Side-chain swaps in a nanobody against a DUF4314 domain-containing protein

The target was a bacterial DUF4314 domain-containing protein, with the sequence: MSRGQVEYLKRQYPPGTRVQLDSMGDDPRPIPAGTKGTVIAVDDIGQLHVNFDNGRSLGICPEVDSFHKISEQTESQELKMSM

The starting nanobody, numbered sequentially along its chain, was: QVQLVESGGGLVQAGGSLRLSCAASGFTSNDRPMAWFRRAPGKEREFVAAITATGSFAYYTDSVKGRFTISRDHAKNTVSLQMNSLRPEDTAVYYCARSRLRAWDNFERAYDYWGQGTRVTVSA

In silico complex, binder last:
Amino acid sequence: MSRGQVEYLKRQYPPGTRVQLDSMGDDPRPIPAGTKGTVIAVDDIGQLHVNFDNGRSLGICPEVDSFHKISEQTESQELKMSM
Amino acid sequence: QVQLVESGGGLVQAGGSLRLSCAASGFTSNDRPMAWFRRAPGKEREFVAAITATGSFAYYTDSVKGRFTISRDHAKNTVSLQMNSLRPEDTAVYYCARSRLRAWDNFERAYDYWGQGTRVTVSA
Repeated sequence: MSRGQVEYLKRQYPPGTRVQLDSMGDDPRPIPAGTKGTVIAVDDIGQLHVNFDNGRSLGICPEVDSFHKISEQTESQELKMSM
Repeated sequence: QVQLVESGGGLVQAGGSLRLSCAASGFTSNDRPMAWFRRAPGKEREFVAAITATGSFAYYTDSVKGRFTISRDHAKNTVSLQMNSLRPEDTAVYYCARSRLRAWDNFERAYDYWGQGTRVTVSA
């Protein structure tokens, strides 16, 4: 991953960013798809360090794991649909 | 052939310090995160701290933040845990662990190699 790609990730995922996991590519015991978490930091090699809402805390690798940012608006819409 | 060996445990008074070391040997690469876990008498093993493969990021469980520092030395293939301001509740066997993945995890089942442990006793 290039320095420019890392800097882009740092700008897109500042500490406190909410994310939702889509899949984990290499993990033999993946966190379930759909689990939400909060970004702690993005490091100098482009790993995102995340506190997930299920109590797990780990680094995720954007090159092999799939996730997306979520907003307060998106989280509220999902809650309404589940009612 | 692959091995993690902890050292540096012992008896220390509350408020004191210890430095644990973990020597890794037999691994084909040093490109994995490392972690320290501990098991207190009568309790389950719990996460203490982890460090990324490069050493650029470290994560700590809340009860040790500001008191413990994890570090690694790639030239010596070691990982260390500097433990300051020790408390009786830090009494445990401390284990070094190597991640099966390129990313750290606070869940012990993410680690596929473990040392035998080094005992730390903190007296009041």

All structures and binding outcomes described here were predicted by computation, and none was measured.

The first variant carried F57Y, in the nanobody's CDR2, and was strongly disfavored by the calculation. In the parent, the best design so far, Phe57 rested against Ile40, Ala41 and His49 on the target's strands. The tyrosine variant could not be placed reliably on the target, so its contacts are unknown. The added hydroxyl may have been hard to accommodate against this largely nonpolar patch.

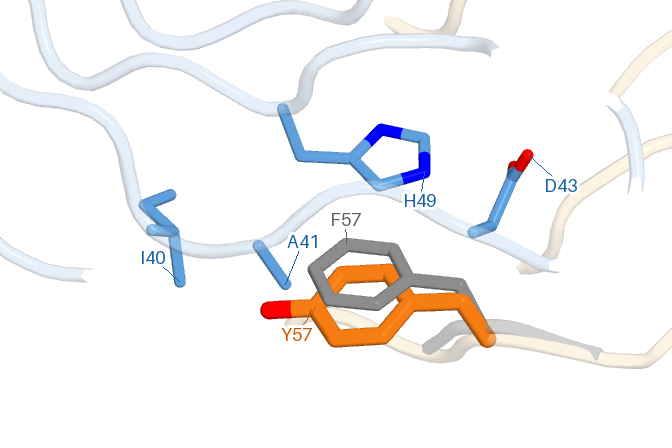
F57Y laid onto the parent's pose, with the old side chain gray, the new one orange, and target residues Ile40, Ala41, Asp43 and His49 blue. These views use one predicted model apiece and draw its polar contacts as dashes; the text follows the consensus of the predictions, so the two can differ.

In CDR3, the swap F107W was disfavored. The parent's Phe107 lay against target Arg29 and Arg56, whereas the variant had no dependable binding geometry. Tryptophan often stacks well on arginine, but a larger ring apparently did not suit this site.

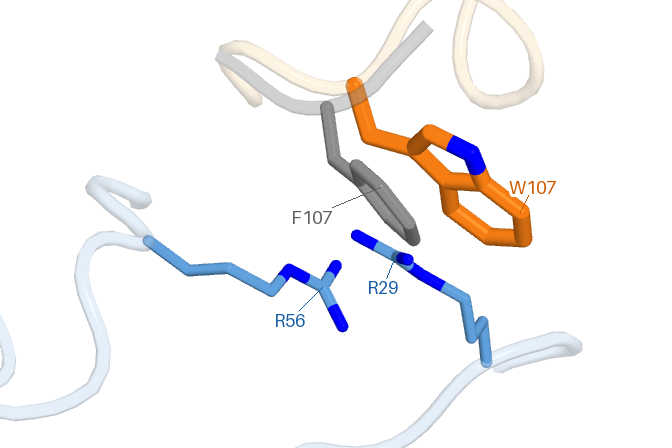
F107W beside target Arg29 and Arg56.

The calculation strongly disfavored N106D, also in CDR3. Binder Asn106 hydrogen-bonded through its side chain to the backbone of target Gly55 and Ser57, lay against Arg56 and Ser57, and paired its own backbone with that of Ser57. No trustworthy complex emerged for the variant. Aspartate has nearly the shape of asparagine but lacks its hydrogen-bond donor, which the edge of this target strand probably required.

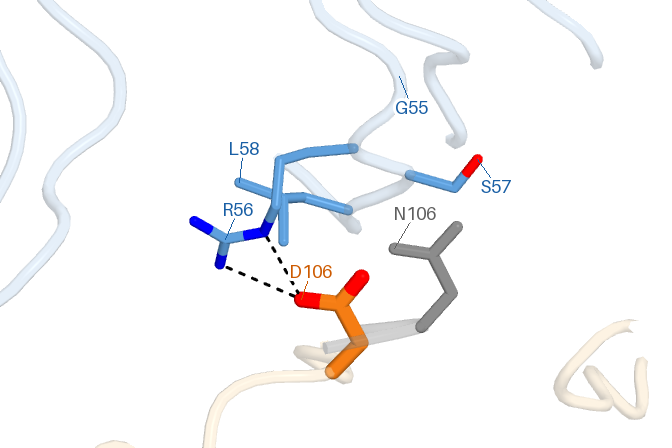
N106D with target Gly55, Arg56, Ser57 and Leu58.

T54L, a CDR2 swap, was disfavored relative to the parent. Binder Thr54 had touched Ile45 in a target loop. Leucine might seem a natural partner for isoleucine, yet the variant's placement was uncertain, leaving no contacts to show whether the extra bulk or the missing hydroxyl was responsible.

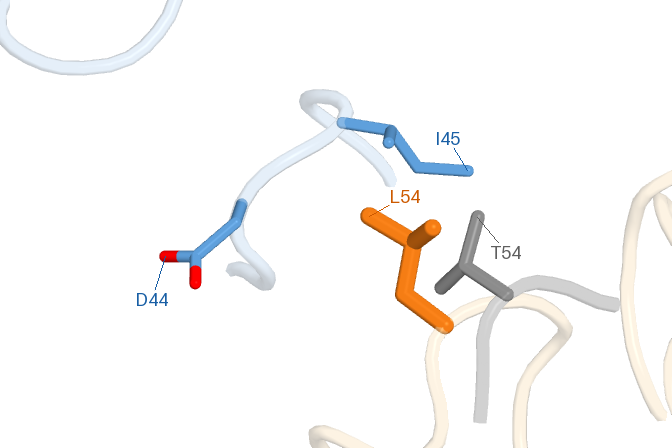
T54L near target Asp44 and Ile45.

The variant with F107D in CDR3 was favored by the calculation. Where binder Phe107 had simply leaned on target Arg29 and Arg56, Asp107 formed a salt bridge with Arg29 and stayed in contact with Arg56. Taken with the tryptophan result, this suggested that the arginines were better met by an opposite charge than by more aromatic surface. This variant became the parent.

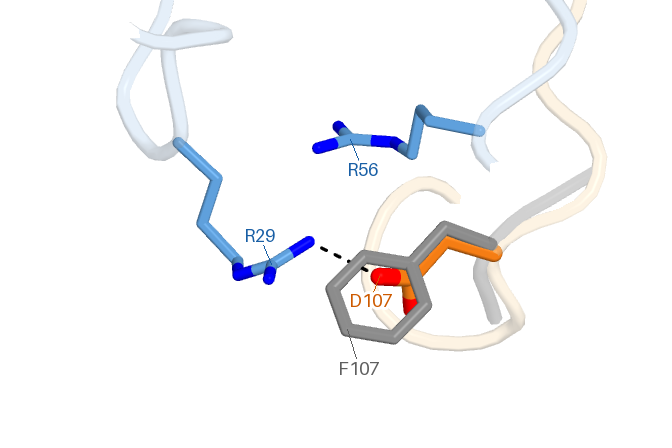
F107D beside target Arg29 and Arg56.

On that parent, N106Y was heavily disfavored. The swap removed the binder amide that had bonded to the backbone of target Gly55 and Ser57, and the prediction did not settle on a complex. A bulky phenol was presumably a poor fit where the two backbones ran so close together.

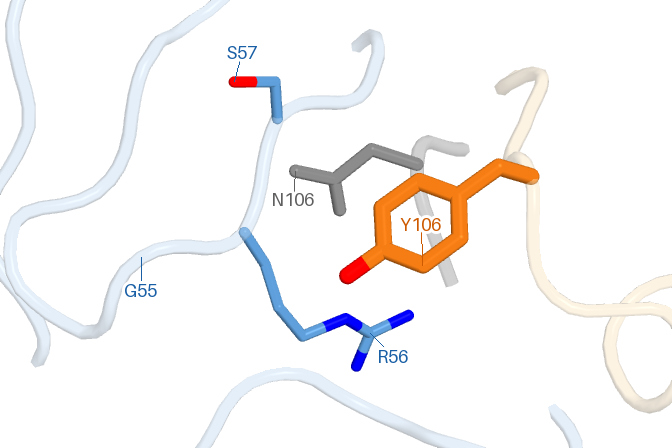
N106Y with target Gly55, Arg56 and Ser57.

The CDR3 charge reversal R109E left the calculated outcome essentially unchanged. Binder Arg109 lay against target Arg29, bringing positive charges together, and Glu109 kept the contact without that repulsion. The contacts do not explain why this brought no benefit. The swap was not carried forward.

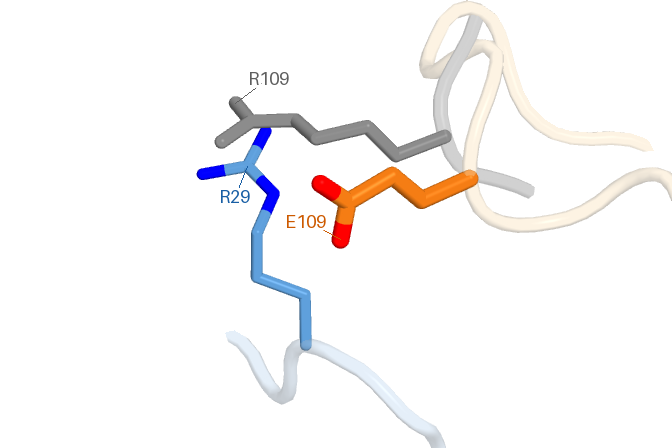
R109E next to target Arg29.

L101K, earlier in CDR3, was strongly favored. Binder Leu101 had rested on Asp27 and Pro28 of a target loop, offering only hydrocarbon to a charged group. Lys101 instead made a salt bridge with Asp27. It also came near the positive charge of target Arg56, and binder Thr54 lost touch with target Ile45, but the new ion pair appeared to outweigh these costs. The parent now carried F107D+L101K.

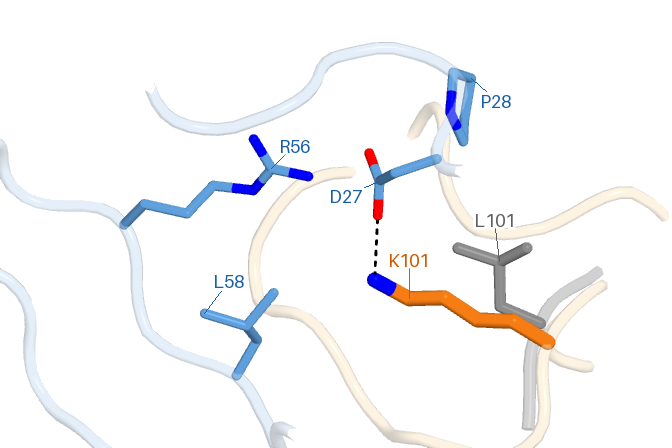
L101K among target Asp27, Pro28, Arg56 and Leu58.

Back in CDR2, F57L was disfavored by a wide margin. Binder Phe57 had covered target Ile40, Ala41 and His49, while Leu57 reached only Ala41 and Asp43. Elsewhere, hydrogen bonds from binder Tyr59 to target Ser57 and from the backbone of binder Arg102 to target Gln47 disappeared, as did the contact of binder Trp104 with Ser57, although binder Ala103 now touched Gln47. Since tyrosine had also fared badly, the patch seemed to need a flat ring with no polar tip.

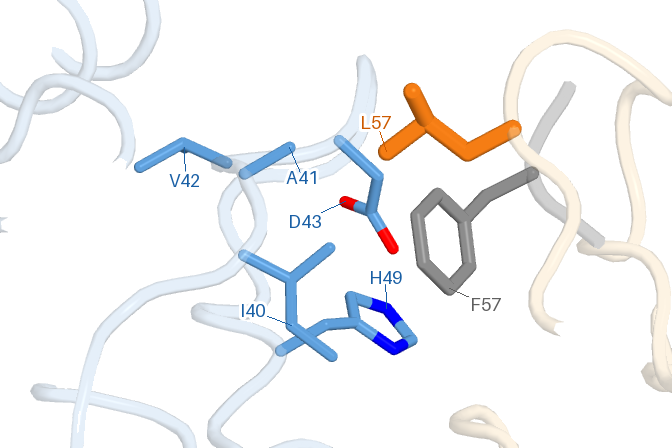
F57L with target Ile40, Ala41, Val42, Asp43 and His49.

The calculation strongly disfavored the CDR2 swap T52D. Binder Thr52 only grazed target Asp43 and His49, but Asp52 put a negative charge close to Asp43. Repulsion between the carboxylates was the likely cause, and new contacts of binder Thr54 with target Ile45 and binder Arg100 with target Pro28 did not compensate. A position that makes little contact can still be sensitive to charge.

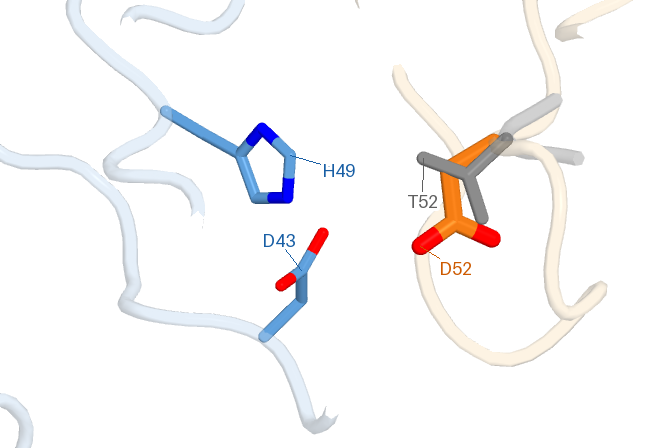
T52D near target Asp43 and His49.

D105E lengthened a CDR3 side chain by one methylene and was heavily disfavored. Binder Asp105 formed a salt bridge with target Arg56 and rested on Leu58, despite lying near the like-charged Asp27. Glu105 kept all of this and added a salt bridge to target Arg29, while binder Thr54 regained target Ile45. However, binder Asp107 lost both its packing and the salt bridge it had by then formed with Arg56, and binder Trp104 no longer packed against target His49. The longer acid seems to have gained its new partner at its neighbors' expense.

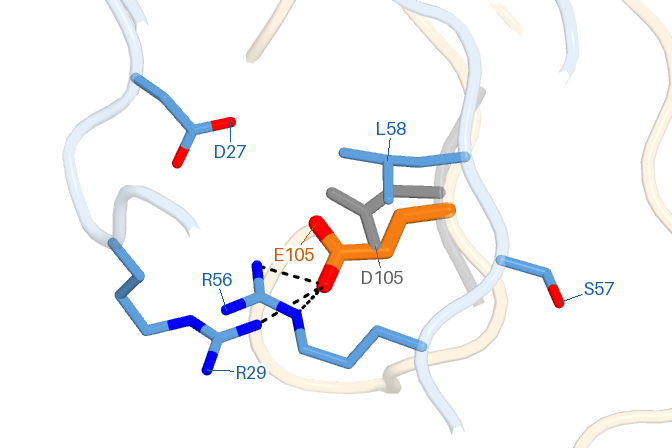
D105E among target Asp27, Arg29, Arg56, Ser57 and Leu58.

The N106L variant was strongly disfavored by the calculation. Leucine is close to asparagine in size but cannot reproduce its side-chain hydrogen bonds to the backbone of target Gly55 and Ser57. No reliable arrangement of the two proteins was found, which was consistent with a need for the amide itself at binder position 106.

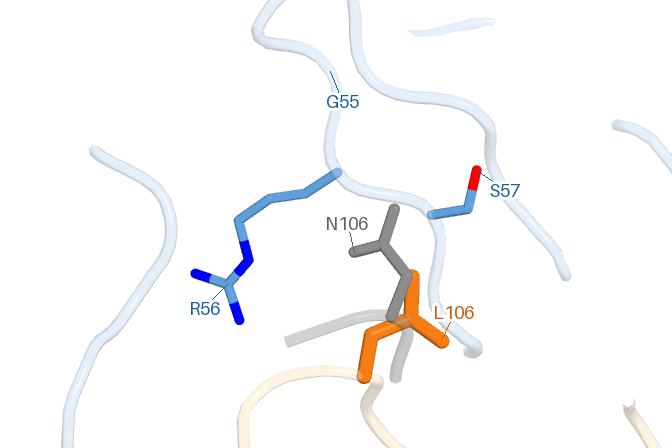
N106L with target Gly55, Arg56 and Ser57.

W104F, in the middle of CDR3, was sharply disfavored. Binder Trp104 hydrogen-bonded to target His49, lay across His49, Ser57 and Leu58, and paired its backbone with that of Gly59. Phe104 kept the backbone bond and the contacts with Ser57 and Leu58 but no longer engaged His49, and binder Phe57 came away from target Ile40. The indole's breadth and its ring NH may both have mattered, as this swap removed them together.

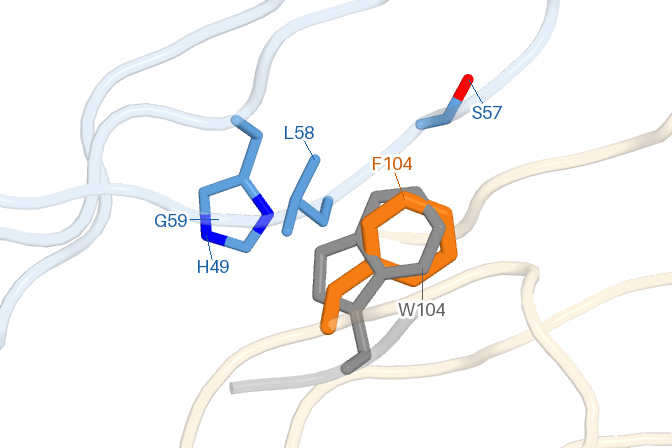
W104F with target His49, Ser57, Leu58 and Gly59.

At the neighboring CDR3 position, A103Y was disfavored by a large margin. Binder Ala103 touched only target Gly59, whereas Tyr103 also reached Gln47, Cys61 and Val64, and binder Thr54 again met target Ile45. These added contacts do not account for the result. One possibility is that fitting a large ring here strained the loop.

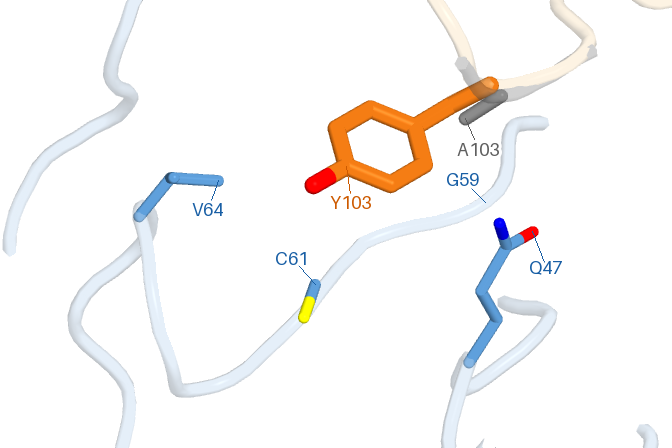
A103Y among target Gln47, Gly59, Cys61 and Val64.

N106Y was tried again, now on the parent containing Lys101, and the calculation strongly disfavored it. The nanobody adopted a different pose, in which Tyr106 had no consistent contact with the target. The bonds that binder Asn106 had made to target Gly55 and Ser57 were gone, suggesting that they helped to set the nanobody's orientation.

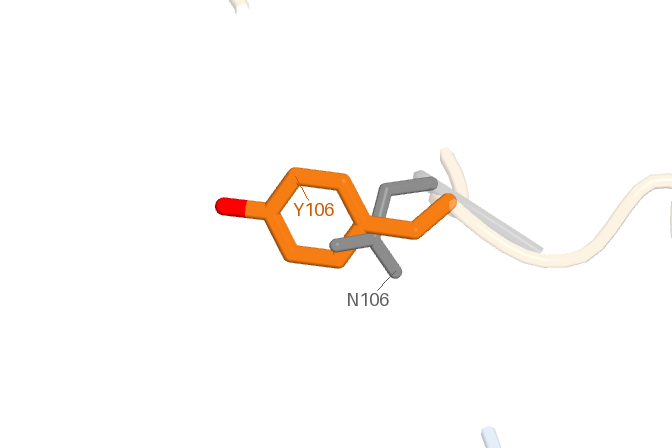
N106Y with the parent laid onto the variant's pose and no target residue near enough to draw.

W104Y was heavily disfavored as well. The variant gave no credible complex to compare with the parent, in which Trp104 sat on target His49, Ser57 and Leu58. Tyrosine can donate a hydrogen bond, but its hydroxyl lies in a different place from the indole NH and probably could not serve His49 in the same way.

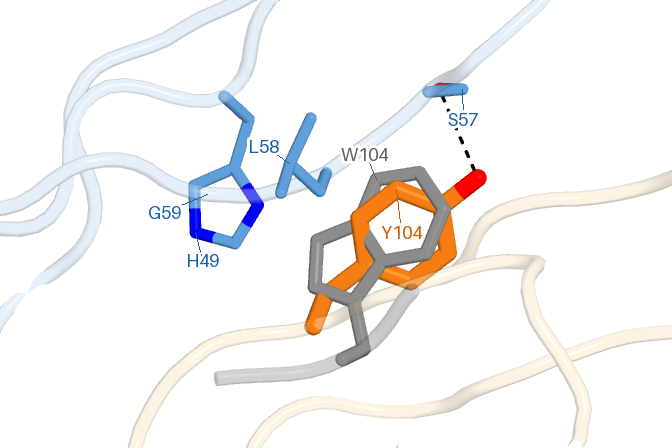
W104Y with target His49, Ser57, Leu58 and Gly59.

Trimming the same side chain with W104A gave a strongly disfavored variant. Binder Ala104 retained only the backbone hydrogen bond to target Gly59. Binder Tyr59 left target Ile40, Asn51 and Ser57, and instead lay against His49 and hydrogen-bonded to it and to the backbone of Leu58. It appeared to shift toward the vacated space without making up for the indole.

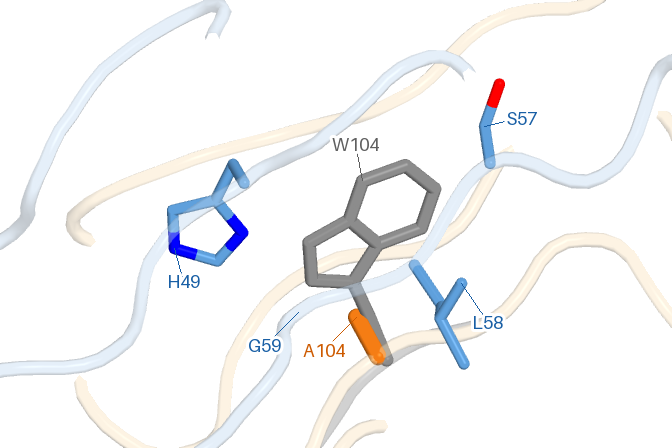
W104A with target His49, Ser57, Leu58 and Gly59.

The CDR2 swap Y59R was greatly disfavored by the calculation. In the parent, Tyr59 lay against target Ile40, Asn51 and Ser57 and hydrogen-bonded to Asn51 and Ser57. With arginine, the binding geometry was unresolved. A flexible, charged side chain presumably could not reproduce the combination of a rigid ring and a well-placed hydroxyl.

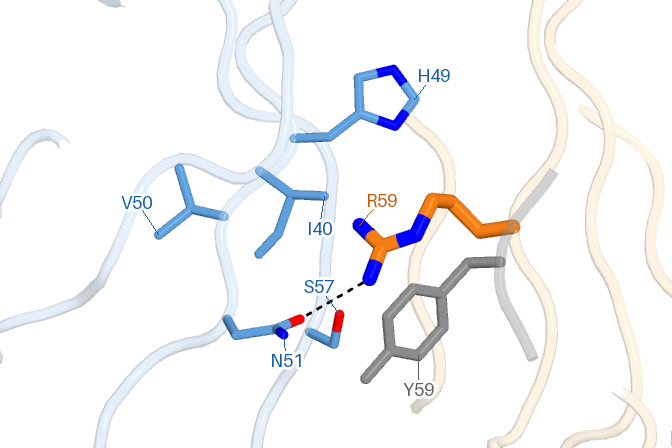
Y59R near target Ile40, His49, Val50, Asn51 and Ser57.

The best design of the series carried L101K+F107D. It was strongly favored over the starting nanobody, and its interface was predicted with moderate confidence. Its sequence was: QVQLVESGGGLVQAGGSLRLSCAASGFTSNDRPMAWFRRAPGKEREFVAAITATGSFAYYTDSVKGRFTISRDHAKNTVSLQMNSLRPEDTAVYYCARSRKRAWDNDERAYDYWGQGTRVTVSA

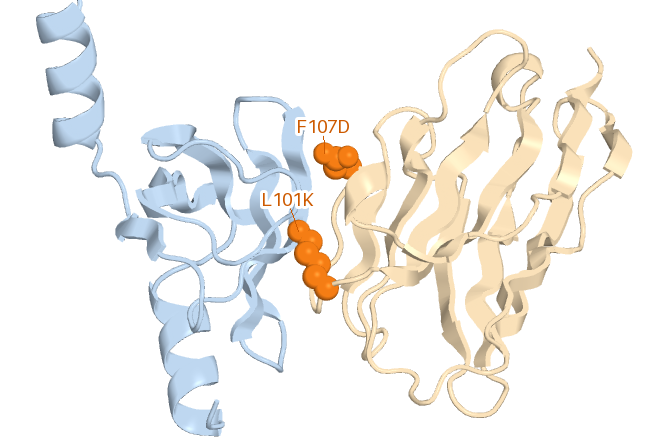
The whole final complex, with the target pale blue, the binder pale orange, and the side chains changed by L101K+F107D as orange spheres.

Overall, the predictions favored a binder that held CDR3 against the target strand running from Gly55 to Gly59. That called for tryptophan at binder position 104, to cover and hydrogen-bond to target His49, and asparagine at 106, to bond to the target backbone. In CDR2, the preferred residues were phenylalanine at 57, over target Ile40, Ala41 and His49, and tyrosine at 59, reaching Asn51 and Ser57. Around this core, the calculation rewarded complementary charge: lysine at binder position 101 for target Asp27, aspartate at 107 for target Arg29 and Arg56, and the short aspartate at 105 for Arg56.

The predictions argued against replacing any of the core residues, even with close relatives, against an acid at binder position 52 beside target Asp43, and against the larger side chains tried at binder positions 54, 103, 105 and 107. Reversing the charge at binder position 109 made no clear difference. Predicted binding improved where a hydrophobic side chain facing a charged target residue gave way to the opposite charge and the core stayed intact.